Substitutions in a minibinder against an MIT domain-containing protein from Saprolegniaceae

Target sequence: MNYGEAMTLVETAVAAEERGQYERAAQEYFMAASALQSAVQSESSPKIQQLLVVKAQQVEQWATNLFAWLAEGQPGAPPLRM

Starting binder sequence: MSEIDKEFKKELEKLEKISAKAWDAYLEEGKDNSEAKKVIILILKDLIKGAEKLLELVKEKIGDEELIRDIERLIKQLKLQLKVIESR

Structure prediction before any mutation:
């Protein structure tokens, strides 16, 4: 899976989160992060690979934060994607 | 400075560092490699979306005018860089 295809999965997860489908979004963020790591493997440029790794780590962190919030019973507002 | 203001400033610093790396990748590899150029364009578009989201949050949560202007400056720079790349 290339970077463009992986980012489509990221946008799908964002859309699910914006609809309030937090469990779906959290799972889709992990799938998107895995797809981004796969895109790193298909990229030949080391500088581009580094940029993709940073994005994959960011998306994985979004998934982790959302799952933690869900596991705590959704206290307050959902975590910000930062 | 508040804790949330510090977090927003950290986020801007991350965007600025990633943006500089993306531009460096274009100059080194993307000018003469159409596949690398395509990926860099997509990375820049995502950075613009991320900066626009950060701008929205800063305006909503704290209204720090200096931070707002810094984010707006980054967005303008990224959009100009994208126009340059897409014209070549």
């Amino acid at each position: 899976m290339n970077y463009g295809e992986a980012m489509t999965l990221v946008e799908t997860a964002v859309a699910a989160e914006e609809r309030g489908q937090y469990e779906r979004a959290a799972q889709e963020y992990f799938m998107a992060a895995s797809a981004l790591q796969s895109a790193v493997q298909s990229e030949s440029s080391p500088k581009i690979q580094q940029l993709l790794v940073v994005k994959a780590q960011q998306v994985e962190q979004w998934a982790t934060n959302l799952f933690a919030w869900l596991a705590e019973g959704q206290p307050g507002a959902p975590p910000l994607r930062m | 400075m508040s804790e949330i203001d510090k977090e927003f400033k950290k986020e801007l610093e991350k965007l600025e560092k990633i943006s500089a790396k993306a531009w460096d990748a274009y100059l080194e590899e993307g000018k003469d490699n159409s596949e690398a150029k395509k990926v860099i364009i997509l990375i820049l578009k995502d950075l613009i979306k991320g900066a626009e989201k950060l701008l929205e949050l800063v305006k909503e949560k704290i209204g720090d005018e200096e931070l707002i202007r810094d984010i707006e400056r980054l967005i303008k720079q990224l959009k100009l860089q994208l126009k340059v790349i897409e014209s070549r």

All structures and changes in binding described here are computational predictions, not measurements.

Candidate 1. E7R/K53H/L78Q outperforms the starting design in silico by a wide margin. Binder K53 sat near the like-charged target R81, whereas H53 rests against that residue and hydrogen-bonds to its backbone. Binder R7 meets target M82 more fully than E7 did, while position 78 stays off the interface. Binder I43 also gains contact with target L52, and binder L57 with M82. Relief of charge repulsion plausibly helps, though no substitution is tested alone. All three are carried forward.

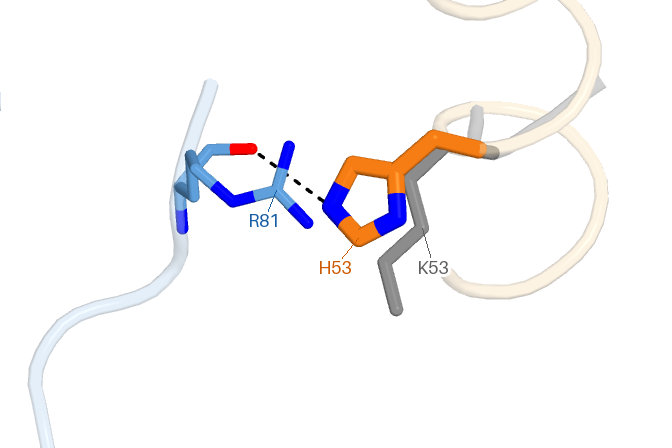
K53H beside target R81, with the old side chain in gray, the new one in orange and target residues in blue. Dashes in these pictures mark polar contacts in a single prediction; the description keeps to bonds found in a majority of the models.

Candidate 2. With G50R, predicted affinity falls. Glycine in the binder's second helix had no stable target contact. Arginine reaches target W62 and hydrogen-bonds to the R81 backbone, but brings positive charge close to target K55 and R81. Repulsion probably outweighs the added contacts, and G50 stays.

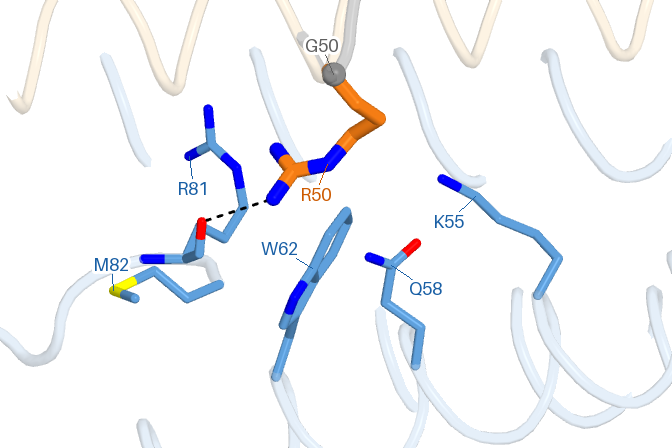
G50R with target K55, Q58, W62, R81 and M82.

Candidate 3. I18V/I43F/L57W ranks about level with the best design so far. Binder V18 still meets target V54, and F43 keeps target Y3 and L51 but loses L52. Binder W57 extends from target M82 to L80 and R81, while H53 loses its hold on R81. Binder A22 and V39 gain contact with target L51 and I48, respectively. Gains and losses may cancel, and the set is not kept.

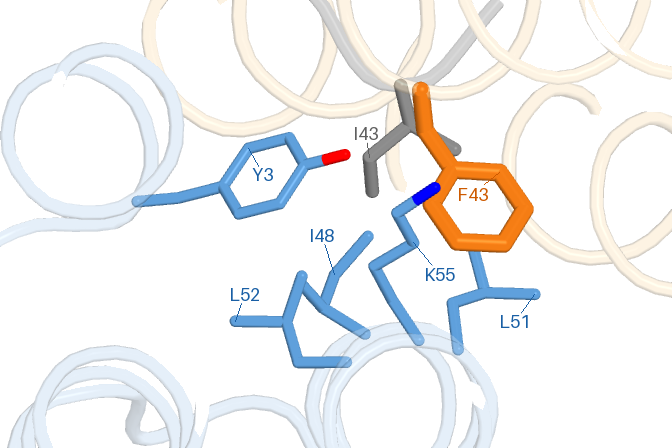
I43F with target Y3, I48, L51, L52 and K55.

Candidate 4. L57Y underperforms in silico and is dropped. Tyrosine trades the leucine's contact with target M82 for one with L80, and binder H53 loses its hydrogen bond to the target R81 backbone. Binder D46 no longer lies near the like-charged target E11, but this evidently does not compensate. Since W57 retained M82 in a candidate that held level, losing the methionine may matter more than gaining an aromatic ring.

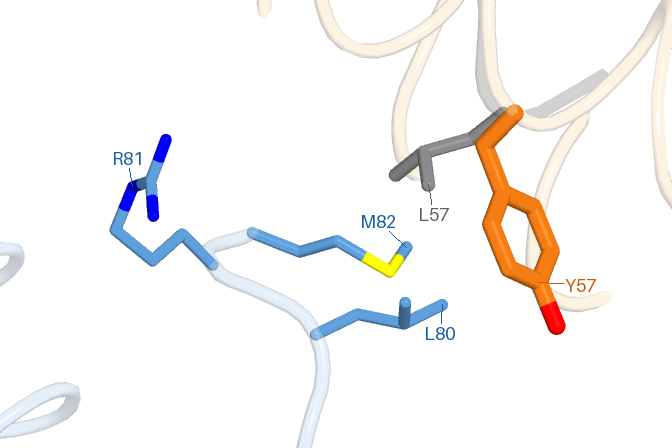
L57Y with target L80, R81 and M82.

Candidate 5. F8E/E66N ranks far worse than the best design so far. In the first helix, binder F8 lay against target M82, which glutamate only grazes. Binder H53 also stops resting against target R81, and position 66 has no stable target contact in either form. Replacing a hydrophobic partner of methionine with a carboxylate is the likelier cause, although the pair is not separated. Neither is kept.

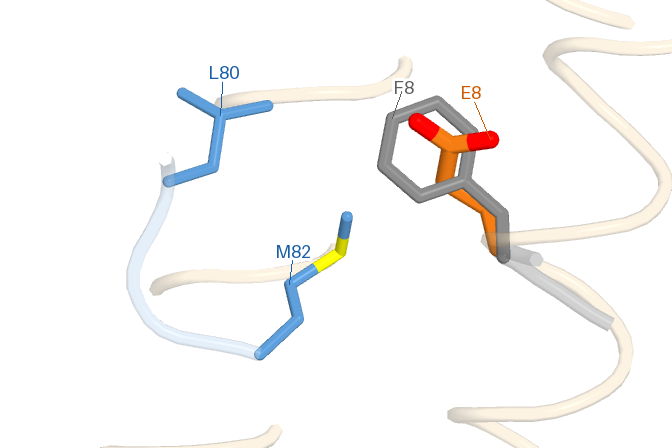
F8E with target L80 and M82.

Candidate 6. E28D leaves predicted affinity essentially unchanged. Binder E28 lay against target K47, and the shorter aspartate forms a salt bridge with it instead. Either acid appears to suit this lysine, and E28 remains.

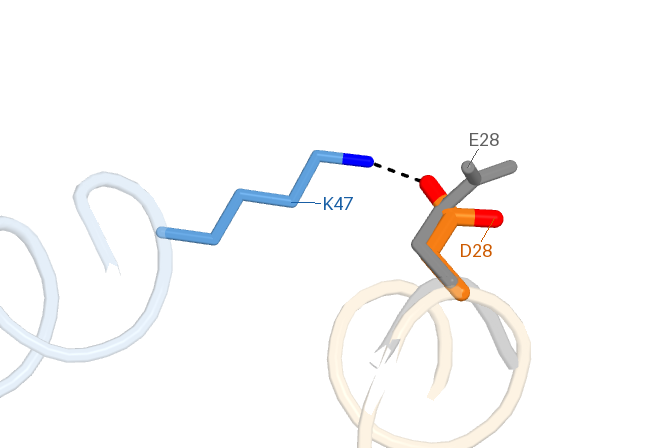
E28D beside target K47.

Candidate 7. Predicted affinity rises sharply with R73D, which is carried forward. Neither arginine nor aspartate at this position in the binder's third helix makes a stable target contact, so the contacts do not explain the gain. A more negative binder could suit a target surface bearing K47, K55 and R81, but that is conjecture.

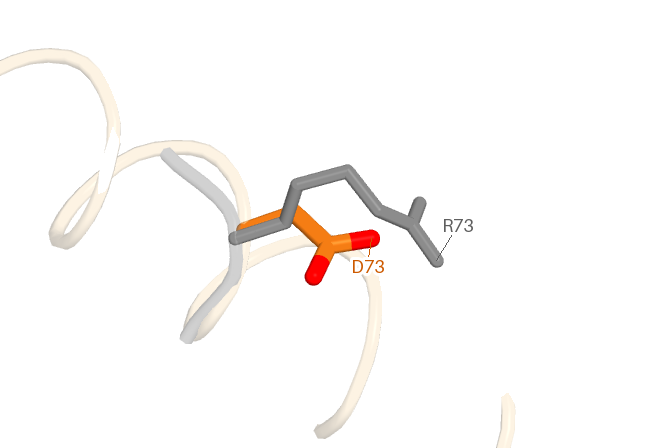
R73D, with no target residue close enough to be drawn.

Candidate 8. F8Y/L54V underperforms the best design so far by a large margin in silico. Binder Y8 shifts from target M82 to L80, while V54 meets M82 more closely than L54 did. Binder L15, K21 and A36 gain contact with target M82, V54 and I48, respectively. However, binder R7 loses M82, I43 loses target L52, and H53 loses its hydrogen bond to the target R81 backbone. The new contacts seem a poor exchange for the old, and both substitutions are discarded.

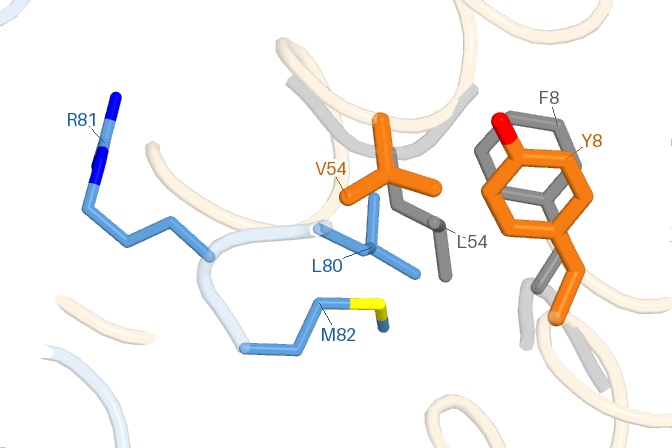
F8Y/L54V near target L80, R81 and M82, with the old binder superimposed on the new pose.

Candidate 9. A25V ranks much the same as the best design so far. Valine fits against target K47 and L51, which alanine only brushed. Binder K21 gains contact with target L51 and a hydrogen bond to target Q50, and the salt bridge with K47 passes from binder D24 to E28. The extra bulk seems to rearrange this patch without net benefit, so A25 stays.

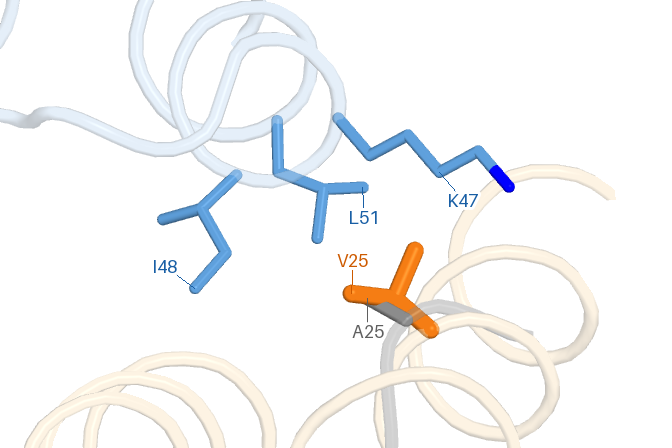
A25V with target K47, I48 and L51.

Candidate 10. L44Y/D64M outperforms the best design so far in silico, and both substitutions are carried forward. Neither position 44, in the second helix, nor position 64, in a loop, contacts the target consistently before or after. Elsewhere, binder D24, E29 and D46 settle against their existing polar partners, target K47, S45 and K55. An indirect adjustment of the fit is possible, but neither substitution can be credited individually.

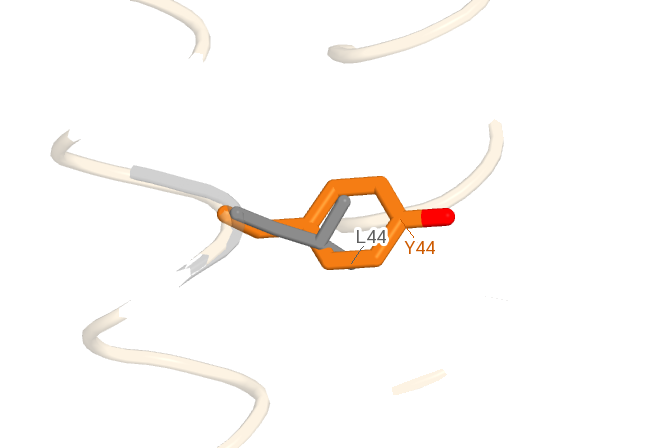
L44Y, with no target residue near enough to be shown.

Candidate 11. Predicted affinity falls steeply with R7M/A22Y/E28D, and the set is rejected. Binder M7 preserves the contact with target M82, Y22 presses against target L51 where alanine hardly reached, and D28 adds a salt bridge with target K47. Binder I18 loses target V54, while D24 and D46 fit less closely against target K47 and K55. E28D alone was neutral earlier, which points toward the other substitutions. The bulky tyrosine may push the first helix away.

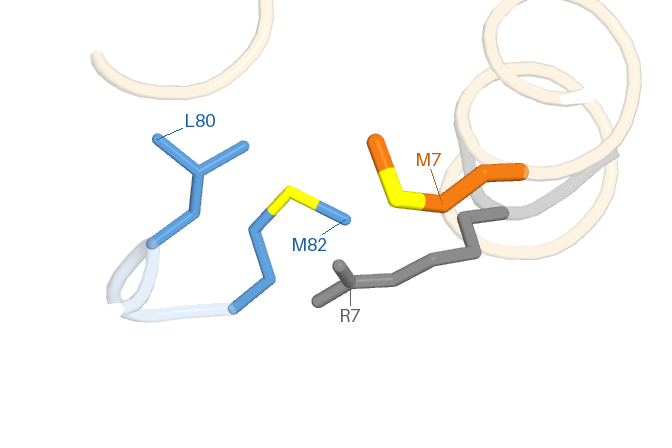
R7M with target L80 and M82.

Candidate 12. E11R/E28D/H53Y performs on a par with the best design so far in silico. Binder R11 touches target M82 as the glutamate did, and D28 again forms a salt bridge with target K47. Binder Y53 reproduces the histidine's side-chain contact and backbone hydrogen bond with target R81, while L57 gains target L80. Either ring therefore appears workable at position 53. None of these substitutions is adopted.

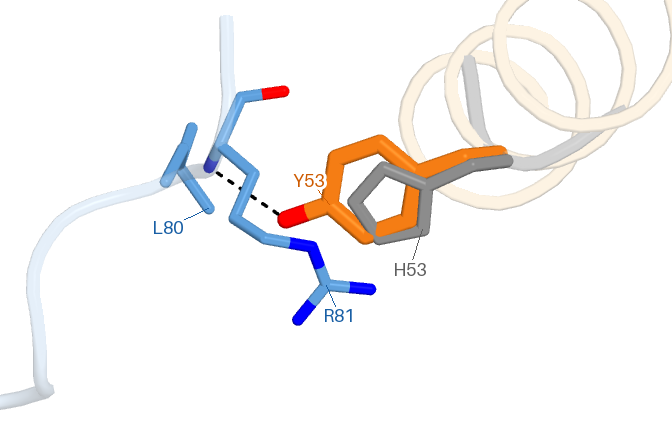
H53Y with target L80 and R81.

Candidate 13. R7E/F8W/E11Q ranks worse and is not retained. Binder E7 and Q11 both maintain contact with target M82, but W8 makes only a glancing contact where phenylalanine fitted closely. Tryptophan may be too large to sit in the same way. Undoing the earlier E7R substitution could also contribute.

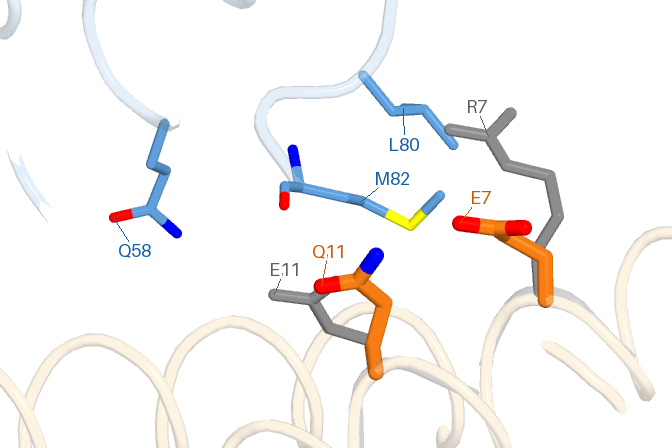
R7E/E11Q with target Q58, L80 and M82.

Candidate 14. A25V, now in the design carrying Y44 and M64, again has little effect on predicted affinity. Valine fills in against target K47 and L51, and binder K21 reaches L51. In exchange, binder D24 loses K47, including the salt bridge, and E29 sits less closely against target S45. Added hydrophobic contact again seems offset by disturbed polar neighbors, and alanine is kept.

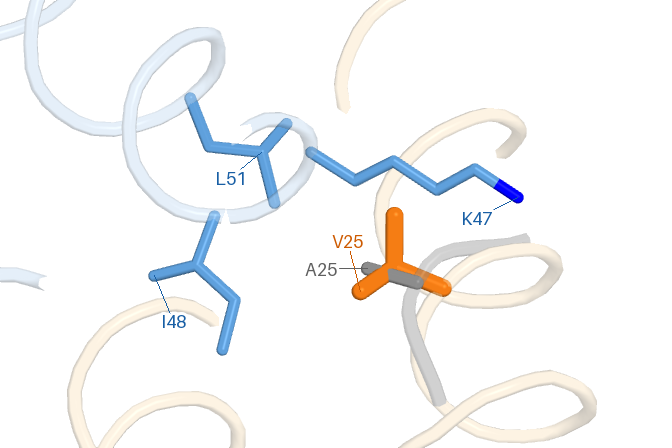
A25V beside target K47, I48 and L51.

Candidate 15. For K21R/L42Y/I43A, predicted affinity falls. Binder R21 lies against target Q50, which lysine only skimmed. Binder Y42 keeps target Y3, adds target M7 and hydrogen-bonds to target E11. Binder A43, however, scarcely reaches Y3 and gives up the isoleucine's contacts with target L51 and L52. Binder A22 gains L51, and A36 and V39 gain target I48, but D24 loses target K47. The hydrophobic gap left at position 43 is a plausible cause, and the set is dropped.

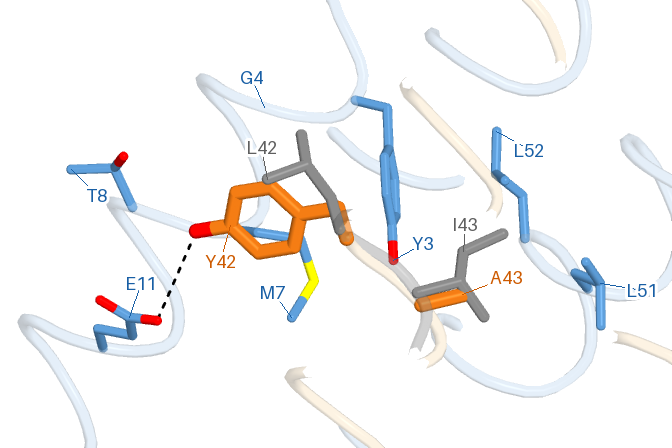
L42Y/I43A with target Y3, G4, M7, T8, E11, L51 and L52.

Candidate 16. I18M ranks neither clearly better nor worse, and I18 stays. Methionine meets target V54 just as isoleucine does, and as valine did earlier, suggesting that this site accepts several aliphatic shapes.

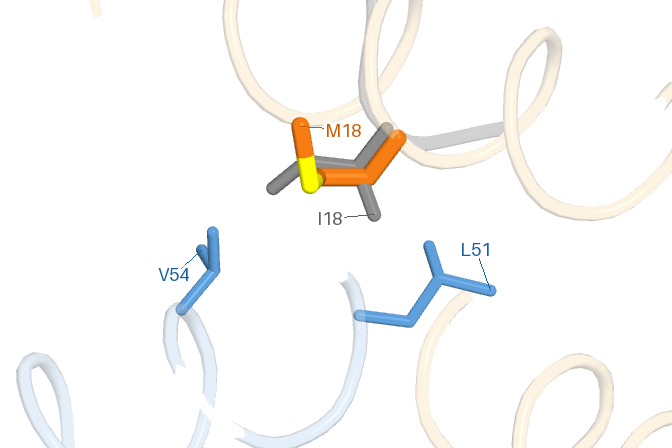
I18M with target L51 and V54.

The best design overall is candidate 10, which carries E7R/L44Y/K53H/D64M/R73D/L78Q. It ranks far better than the starting design, and its interface is predicted with confidence.

Final binder sequence: MSEIDKRFKKELEKLEKISAKAWDAYLEEGKDNSEAKKVIILIYKDLIKGAEHLLELVKEKIGMEELIRDIEDLIKQQKLQLKVIESR

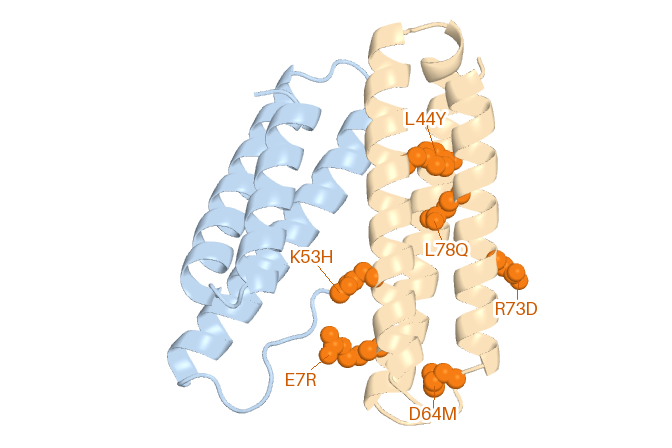
The final complex, with the target in pale blue, the binder in pale orange and side chains that differ from the start as orange spheres.

The predictions favor a binder that covers two hydrophobic regions of this target. On the target's helices, binder V39 and L42 meet Y3, I40 meets I48, I18 meets V54, and I43 spans Y3, L51 and L52. Position 18 tolerates varied aliphatic side chains, whereas position 43 appears to need a substantial hydrophobic one. At the target's C-terminal tail, binder R7, F8, E11 and L57 surround M82. Phenylalanine at 8 and leucine at 57 look worth preserving: every candidate replacing F8 ranks worse, although always with other substitutions present, as does L57Y alone.

Around these regions, the predictions favor acids at binder 24 and 28 for target K47, and at 46 for target K55. Binder E29 hydrogen-bonds to target S45, and binder K49 forms a salt bridge with target E11. Position 53 suits a ring that can lie against target R81 and hydrogen-bond to its backbone, such as histidine or tyrosine. The predictions also favor D73 and the Y44/M64 pair, despite their lack of direct contact. They disfavor positive charge near target K55 and R81, as at binder position 50, and give little reward for bulk that gains new contacts by displacing established ones.